Mutating a nanobody against a Clostridium replicase

The starting design was a nanobody (VHH) of 112 residues, with no well-defined way of sitting on its target, a replicase from Clostridium. All structures and binding outcomes here came from prediction, and none was measured.

The target, possibly just one domain of the protein: MKIIRVNRGNGKTTELVKKSNKEWQYIICKDEQRVQIIMETAKWLKLDIPFPIIIKELPLRSIHIESVLVDDLDDVLESIIGKRIDYATTSCEIEG

The starting nanobody: EVQLVESGGGLVQAGGSLRLSCVASGILVEDHQLAWYRQPPGNERDWVATIYFSRIKYADSVKGRFTVSRDNAKNTLYLQMNSLEPEDTATYYCWDQQNRIWGQGTLVTVSS

Folding the sequences together gives this model.
């Protein structure tokens, strides 16, 4: 798993959309508001992507879905857990 | 092998109703994002409706007249079309967004 970190402004949604188009992978996000932002970004970039999946549609069961992209990792995790995350560790590669 | 097979097309009078079926094999319909598209004669394919696991979205031109549903036991996606208009004349296609696979289509002709 690779985590993209962007300190200021934009770029992380753009990178996610480009990867979704290139690899044809679903983006998992929190809610319909995030879906709208992601799809508007894809339209602006003129890229076709699979329609993003929201948390309430999990778990994914299809054997045809091998891997996914996640929009806003901490928001998605907190929404699944139902509580704010105070502290976390990771051994994942972080870019940015 | 993933396959989608549409059926239920035919000739129907304006104002009438028709139900299309899309039978899937190689996938489970409840586990995929599936869509209906239509291609009017001599035109591009147009989006009709999508079932996104727990959500369903419709094109404005069919909203209130068309309904998408699934029967998981029969592994089938349905398109119920009511209040049909001549402008609904098209070949209707089932689409699996995940595998990027089309069915062969079923022709619907709406006469005035």
């Amino acid at each position: 798993m690779k985590i993209i970190r962007v300190n200021r402004g934009n770029g992380k949604t753009t990178e996610l959309v480009k990867k979704s188009n290139k690899e044809w992978q679903y983006i998992i996000c929190k809610d319909e508001q995030r879906v709208q932002i992601i799809m508007e970004t894809a339209k602006w970039l003129k890229l076709d992507i699979p329609f993003p999946i929201i948390i309430k549609e999990l778990p994914l069961r299809s054997i045809h879905i091998e891997s996914v992209l996640v929009d806003d990792l901490d928001d998605v995790l907190e929404s699944i857990i139902g509580k704010r995350i105070d502290y976390a560790t990771t051994s994942c590669e972080i870019e940015g | 092998e993933v396959q989608l097979v549409e059926s239920g097309g035919g000739l129907v009078q304006a104002g009438g109703s028709l139900r299309l079926s899309c039978v899937a094999s190689g996938i489970l319909v409840e586990d995929h994002q599936l869509a209906w598209y239509r291609q009017p004669p001599g035109n591009e394919r147009d989006w009709v409706a999508t079932i996104y696991f727990s959500r369903i979205k419709y094109a404005d031109s069919v909203k209130g007249r068309f309904t998408v549903s699934r029967d998981n036991a029969k592994n089938t996606l349905y398109l119920q079309m009511n209040s049909l208009e001549p402008e609904d004349t098209a070949t209707y296609y089932c689409w699996d967004q995940q595998n990027r696979i089309w069915g062969q289509g079923t022709l619907v002709t709406v006469s005035s």

Residues are numbered sequentially along each chain, not by an antibody scheme. Every mutation was in the binder, and each mutant was built on, and compared with, the best design so far.

Mutant 1. The binder was changed by Ile27 to Gln in CDR1, Ser54 to His in CDR2 and Gln97 to Trp in CDR3. What followed for predicted binding was impairment. Neither parent nor mutant settled convincingly on the target, so no contacts could explain the difference. The starting design stayed in place.

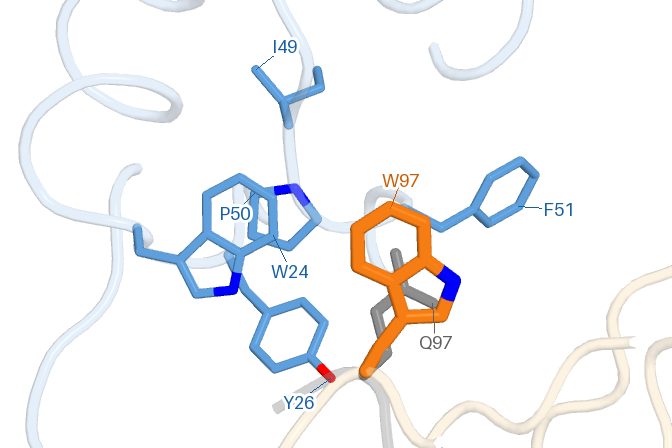
Gln97 to Trp near target Trp24, Tyr26 and Phe51, with the old side chain gray, the new one orange and target residues blue. In every panel, a dashed line is a polar contact in that particular model; the text counts only contacts that most of the models share.

Mutant 2. The variant with Gly26 to Tyr in CDR1, plus Phe53 to Asn and Arg55 to Gly in CDR2, was predicted to bind worse and was dropped. It moved an aromatic ring from one loop to another and removed a positive charge, but its placement remained too uncertain to interpret.

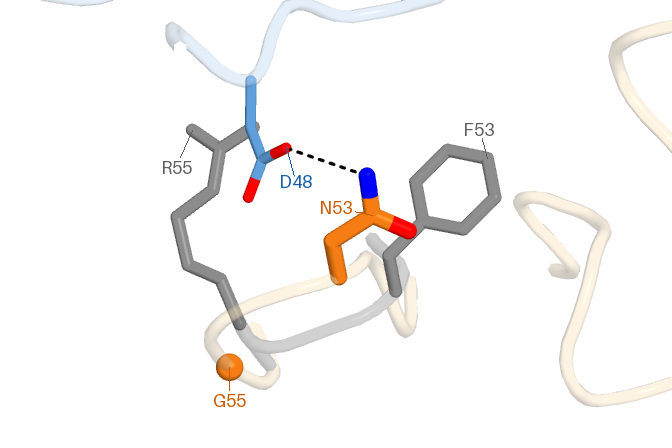
Arg55 to Gly and Phe53 to Asn with target Asp48, the old binder laid onto the new pose.

Mutant 3. Phe53 to Leu and Arg55 to Met in CDR2, with Arg100 to Glu in CDR3, made a worse binder in the model. The loops became considerably less positive, though there was still no reliable interface on which to judge that chemistry.

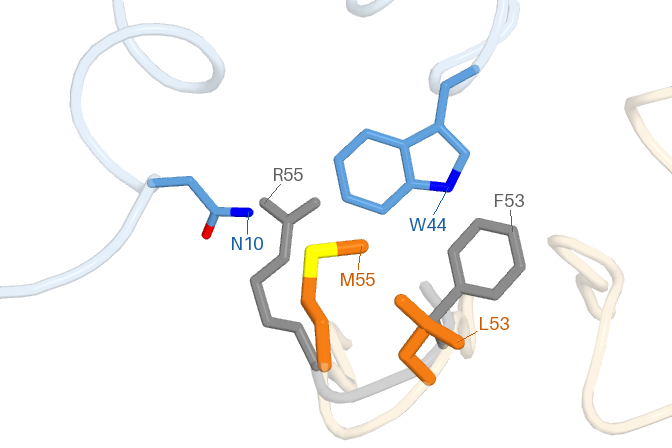
Arg55 to Met and Phe53 to Leu with target Asn10 and Trp44, the old binder laid onto the new pose.

Mutant 4. Under Asp31 to Gln in CDR1 and Tyr52 to Asn in CDR2, interaction with the target was predicted to be favoured. A defined pose appeared, with Gln31 against target Arg61 and Ser62, and Asn52 against target Phe51. Perhaps the smaller residue at 52 let CDR2 approach that ring, although removing the charge at 31 could also have helped. This became the best design so far.

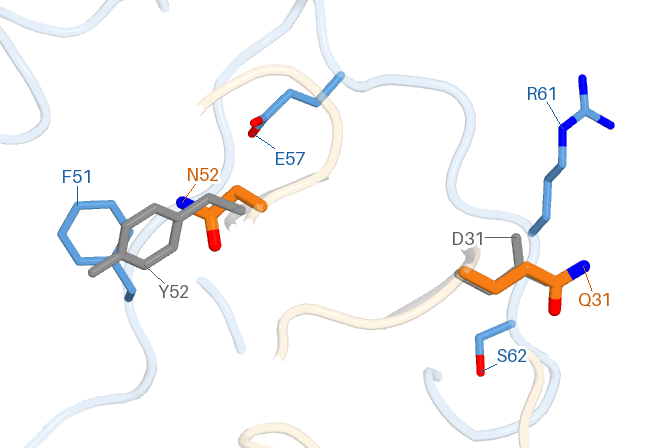
Asp31 to Gln and Tyr52 to Asn with target Phe51, Glu57, Arg61 and Ser62.

Mutant 5. If I had to sum up His32 to Asn in CDR1 and Lys57 to Met in CDR2, the predicted verdict would be worse. Binder His32 had hydrogen-bonded to target Ser62 and leaned on target His64. Binder Lys57 had lain against target Phe51 and formed a salt bridge with Glu32, on a target helix. Methionine offers similar length without the charge, which may be partly why the pose became uncertain.

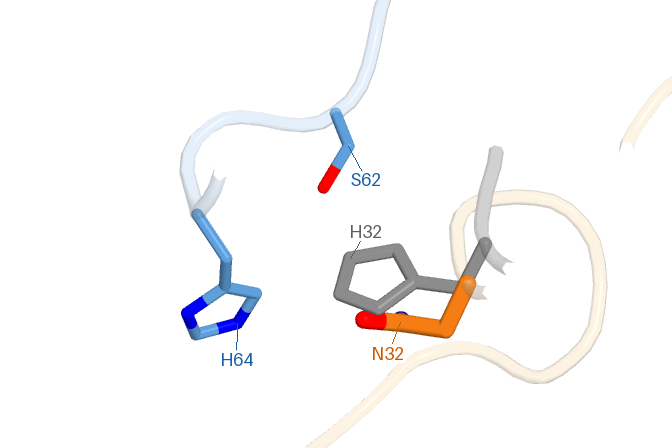
His32 to Asn with target Ser62 and His64.

Mutant 6. Introduced into CDR2, Phe53 to Leu and Arg55 to Lys gave a predicted affinity that was severely compromised. Phe53 had covered target Ile53, Glu57 and Leu60. Arg55 had bridged target Glu32 and Glu57, hydrogen-bonded to the backbone of target Pro52, and lain along target Phe51 and Ile54. The mutant had no dependable pose. Lysine keeps the charge, but probably could not serve as many partners as arginine's broad guanidinium group.

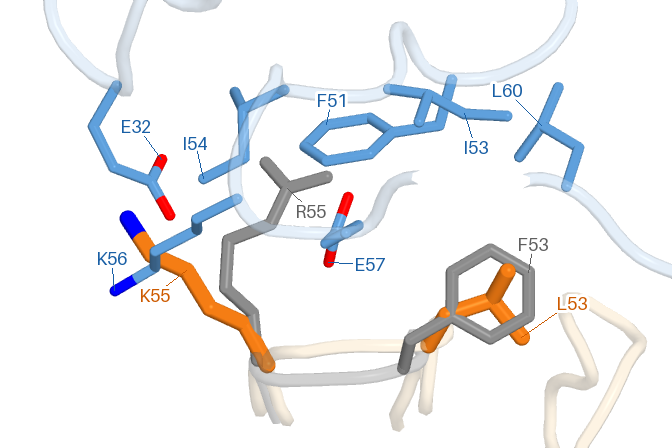
Arg55 to Lys and Phe53 to Leu, laid onto the earlier pose, with target Glu32, Phe51, Ile53 and Glu57.

Mutant 7. CDR3 was changed by Trp95 to Val, Gln98 to Asn and Arg100 to Gly. What followed for predicted binding was enhancement, and all three were carried forward. Asn98 kept its backbone hydrogen bond to target Tyr26 and its contact with target Ile65. It gave up target His64 but added hydrogen bonds to Tyr26 and Ser62, suggesting that the shorter amide suited these loops. Val95, like the tryptophan, only grazed target Trp24, and Gly100 lost most of the arginine's contact there. CDR1 loosened its hold on target Arg61 and His64, while framework Tyr37 gained target Asp48 and the Ile49 backbone, and framework Glu44 reached target Lys46.

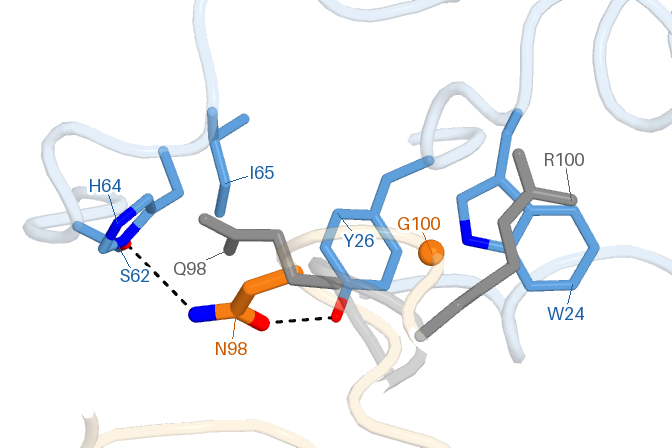
Gln98 to Asn and Arg100 to Gly with target Trp24, Tyr26, Ser62, His64 and Ile65.

Mutant 8. The variant with Thr50 to Ile in CDR2 and Gly100 to Leu in CDR3 was predicted to bind far worse and was dropped. Ile50 met target Phe51 as threonine had, Leu100 rested on target Trp24, and binder Asp46 gained a salt bridge with target Lys43. However, binder Tyr37 lost target Asp48 and Ile49, and binder Phe53 lost target Glu57. The added bulk may have shifted how the binder sat.

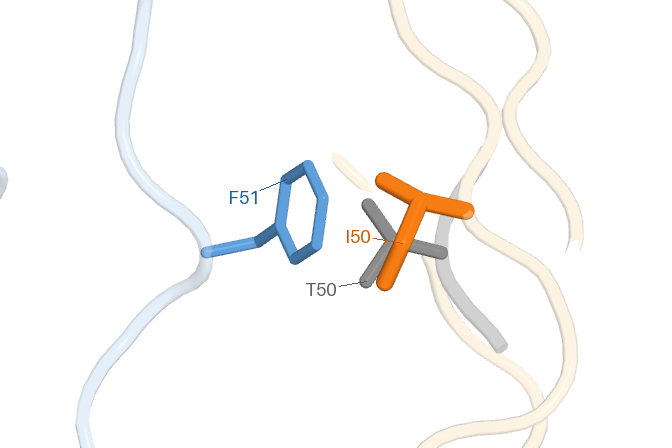
Thr50 to Ile with target Phe51.

Mutant 9. His32 to Arg, Arg55 to Asn and Gln97 to Ala, one in each CDR, made a much worse binder in the model, with no settled position. His32 had touched target His64, and Arg55 had linked the target's glutamates. Gln97 had made backbone hydrogen bonds to target Trp24 and Tyr26, lain against Tyr26 and Pro50, and hydrogen-bonded to the backbone of target Phe51. Asparagine lacks arginine's reach and charge, and alanine has no amide, so either loss could have been costly.

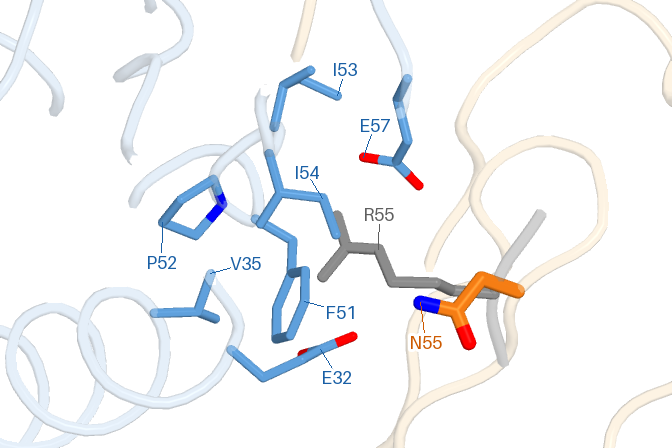
Arg55 to Asn, laid onto the earlier pose, with target Glu32, Phe51, Pro52 and Glu57.

Mutant 10. With Phe53 to Gly in CDR2 and Asn99 to Gly in CDR3, interaction was predicted to be favoured, making this the best design so far. Position 53 let go of target Glu57, and position 99 now only brushed target His64. Binder Ser54 lost a hydrogen bond to target Glu57, and Gln97 lost its backbone bond to target Tyr26, while binder Lys57 gained packing against target Glu32. These contacts hardly explained the gain, though glycine may have let the loops relax. The dispensable Phe53 also pointed to Arg55 as the likelier loss in mutant 6.

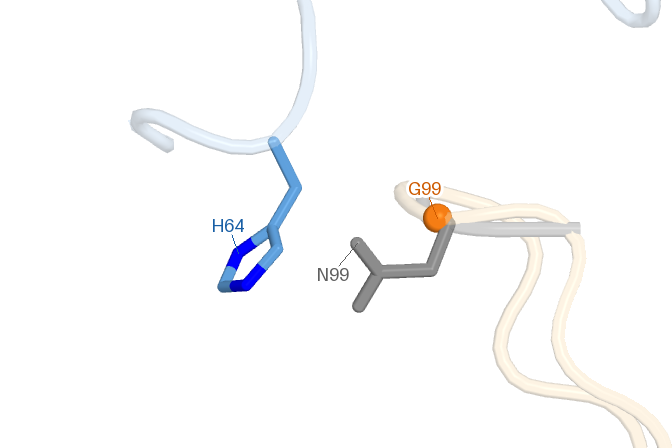
Asn99 to Gly with target His64.

Mutant 11. My summary of Asn52 to Thr in CDR2 and Gly100 to Thr in CDR3 would be much worse, as predicted binding went. In the parent, Asn52 hydrogen-bonded to target Glu57 and Gly100 skimmed target Trp24. The mutant could not be placed with confidence. Threonine may have been too short for that bond, or an awkward substitute for flexible glycine.

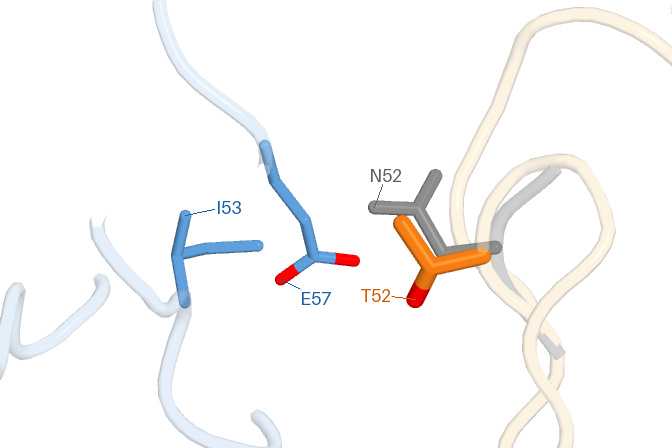
Asn52 to Thr, laid onto the earlier pose, with target Ile53 and Glu57.

Mutant 12. Introduced together, Arg55 to His in CDR2 and Gln97 to Phe in CDR3 sharply compromised the predicted affinity. No clear pose survived. Histidine, shorter and mostly neutral, was unlikely to span target Glu32 and Glu57, and a phenyl ring could not replace glutamine's hydrogen bond to the backbone of target Phe51.

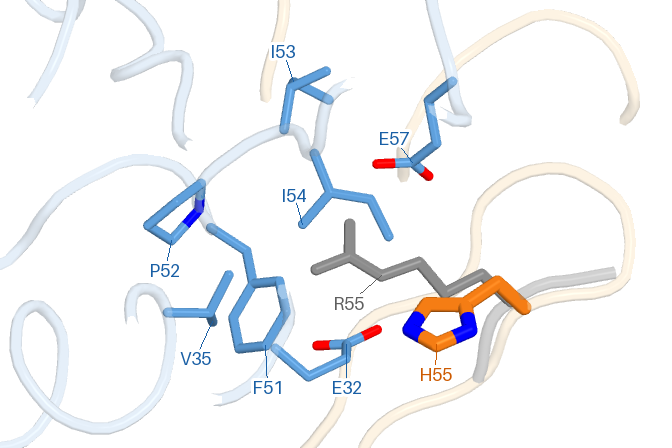
Arg55 to His, laid onto the earlier pose, with target Glu32, Phe51, Pro52 and Glu57.

Mutant 13. The binder was changed by Ile27 to Gln in CDR1 and Gly99 to Leu in CDR3. What followed was a large predicted impairment. Position 27 lost its faint contact with target His64, while Leu99 pressed against that residue. Binder His32 lost target His64, Asn98 lost its bond to target Ser62, and Arg55 left target Ile54. Leucine may have won its contact by displacing more useful neighbours.

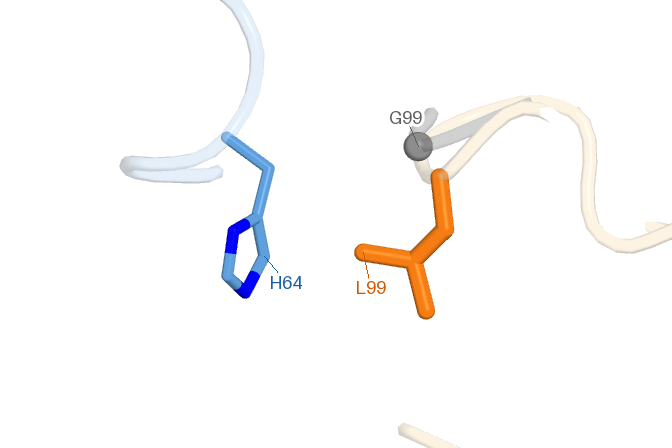
Gly99 to Leu with target His64.

Mutant 14. The variant with Asn52 back to Tyr in CDR2 and Gln97 to Arg in CDR3 was predicted to bind far worse, and its position was unresolved. Both changes put larger side chains in place of amides that had bonded to the target, at Glu57 and the Phe51 backbone. The tyrosine result fitted the crowding suggested in mutant 4, without isolating it.

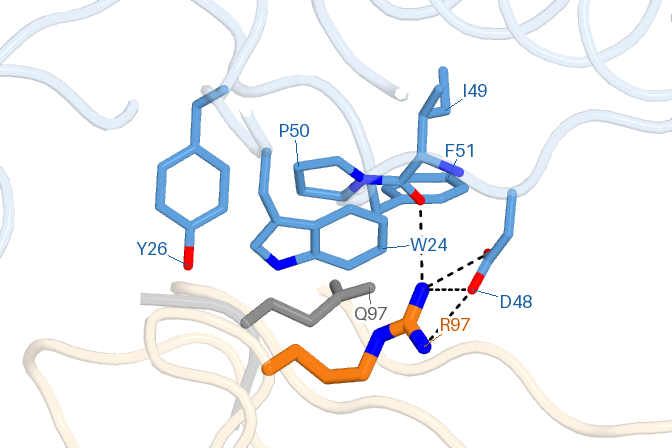
Gln97 to Arg with target Trp24, Tyr26, Pro50 and Phe51.

Mutant 15. Asn52 to Arg in CDR2, with Gln97 to Val and Gly100 to Phe in CDR3, made a much worse binder in the model. Arginine near target Glu57 and phenylalanine near target Trp24 were chemically plausible, yet no stable placement emerged. They may not have fitted, and valine could not supply glutamine's side-chain hydrogen bond.

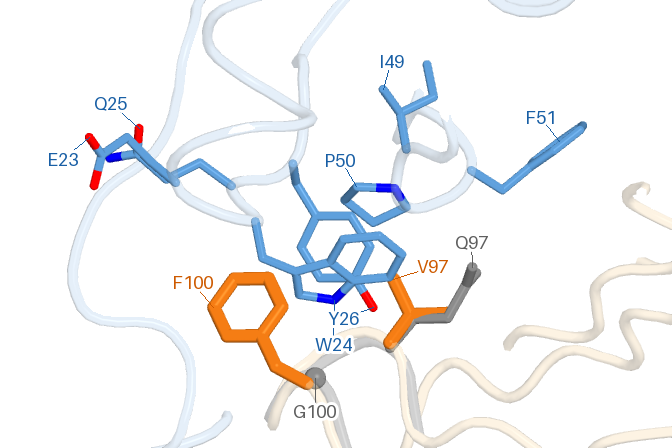
Gln97 to Val and Gly100 to Phe, laid onto the earlier pose, with target Trp24, Tyr26 and Phe51.

Mutant 16. Under Asn98 to Tyr and Gly100 to Ser, both in CDR3, interaction was predicted to be strongly disfavoured. Asn98 had nestled against target Tyr26 and Ile65, bonding to Tyr26 and Ser62. Tyrosine was probably too large to reproduce that arrangement, though even serine at 100 might have restricted the loop. The pose was again uncertain.

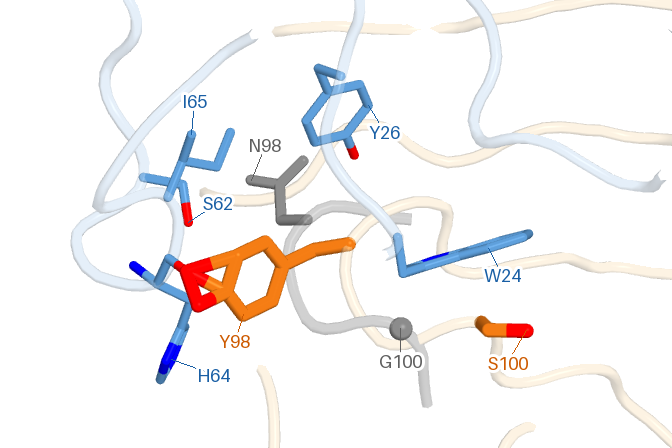
Asn98 to Tyr and Gly100 to Ser with target Trp24, Tyr26, Ser62 and Ile65.

Mutant 17. If I had to sum up Arg55 to Asn in CDR2, with Asn98 to His and Gly100 to Ile in CDR3, the prediction would be far worse. The binder sat differently. Asn55 made no lasting contact, His98 moved from target Tyr26 to Glu32, and Ile100 met target Val35, Gln36 and Phe51. That hydrophobic contact apparently could not replace the earlier polar network.

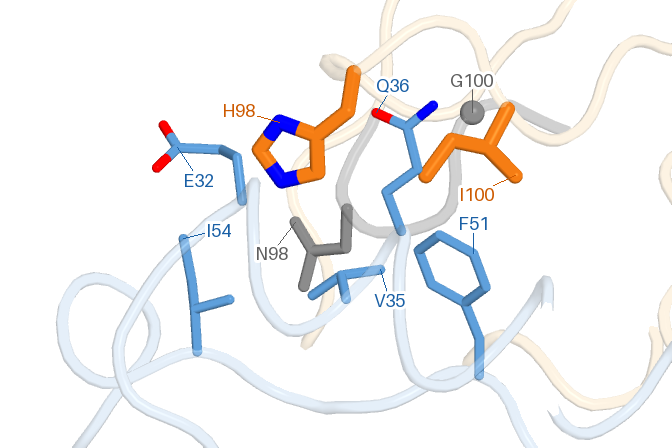
Asn98 to His and Gly100 to Ile with target Glu32, Val35, Gln36 and Phe51, the old binder laid onto the new pose.

Mutant 18. Introduced into the binder, Thr50 to Ile and Arg55 to Thr in CDR2, with Asn98 to Ser in CDR3, greatly reduced the predicted affinity and left the placement in doubt. Thr50 had rested against target Phe51. The shorter replacements probably could not reach the target's glutamates from position 55, or both Tyr26 and Ser62 from position 98.

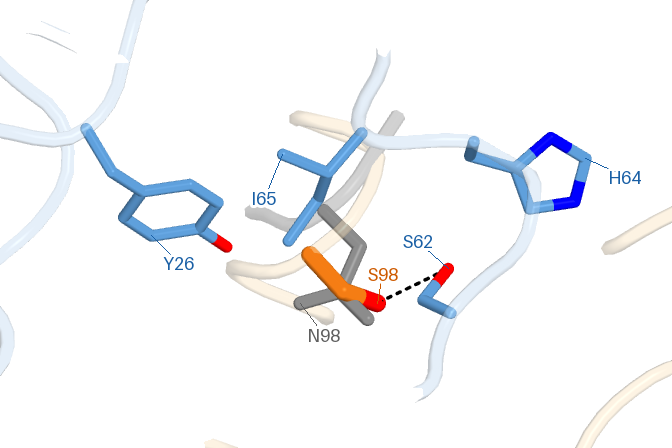
Asn98 to Ser with target Tyr26, Ser62, His64 and Ile65.

Mutant 19. The binder was changed by Arg55 to Phe in CDR2 and Asn98 to Asp in CDR3. What followed for predicted binding was severe impairment. Asp98 retained asparagine's contacts, whereas Phe55 merely lay against target Lys56 and Glu57, without salt bridges. Binder Gln33 gained target Ile53 and Gln97 gained packing with target Phe51, but framework Tyr37 lost target Asp48 and Ile49, and framework Trp47 lost target Met39. Losing arginine looked the likelier cause, although the new charge at 98 could have contributed.

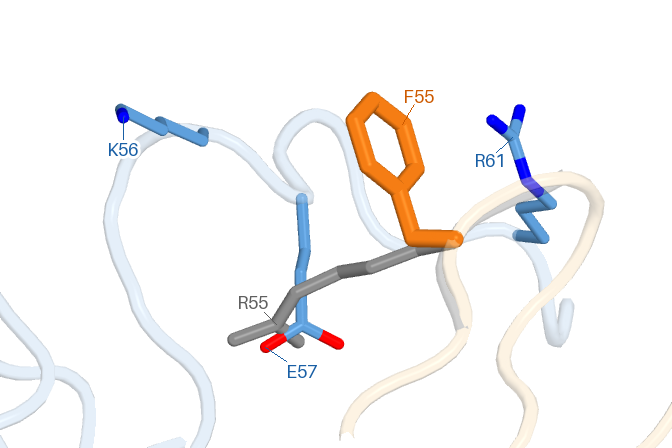
Arg55 to Phe with target Lys56, Glu57 and Arg61, the old binder laid onto the new pose.

The best design overall was mutant 10, carrying Asp31 to Gln, Tyr52 to Asn, Phe53 to Gly, Trp95 to Val, Gln98 to Asn, Asn99 to Gly and Arg100 to Gly. It was predicted to bind far better than the start, with moderate confidence in its interface.

Its sequence: EVQLVESGGGLVQAGGSLRLSCVASGILVEQHQLAWYRQPPGNERDWVATINGSRIKYADSVKGRFTVSRDNAKNTLYLQMNSLEPEDTATYYCVDQNGGIWGQGTLVTVSS

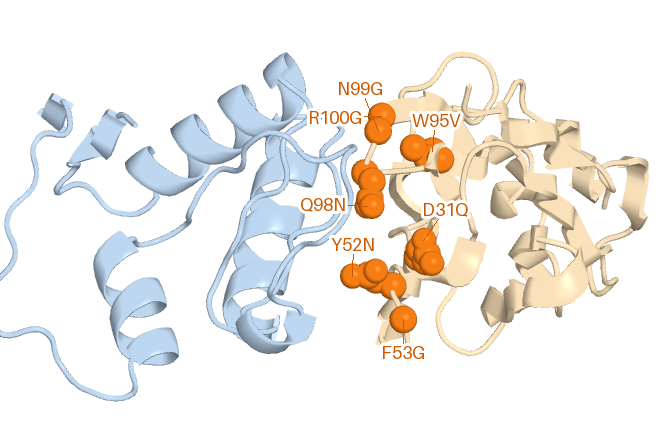
The final complex, with the target pale blue, the binder pale orange and side chains that differ from the start as orange spheres.

No mutation was tested alone, so what this target wants remains an inference. In CDR2, the predictions favoured arginine at 55, bridging the target's helical Glu32 and Glu57, supported by a positive Lys57 and a small amide at 52. Every mutant that replaced Arg55 fared worse, even with lysine. In CDR3, they favoured glutamine at 97 and asparagine at 98, hydrogen-bonding to the target loops at Trp24, Tyr26, Phe51 and Ser62.

Around these anchors, binder Trp47 and Thr50 covered target Phe51, Gln33 bonded to its backbone, and His32 met target His64. The framework also contributed, with Tyr37 and Arg45 at target Asp48, Glu44 at target Lys46, and Trp102 at target Trp24. The predictions favoured keeping this face intact, with glycine at binder positions 53, 99 and 100. They argued against replacing the polar anchors with rings or hydrophobic groups, and against adding bulk at 50, 52, 99 or 100, even where it made a new contact.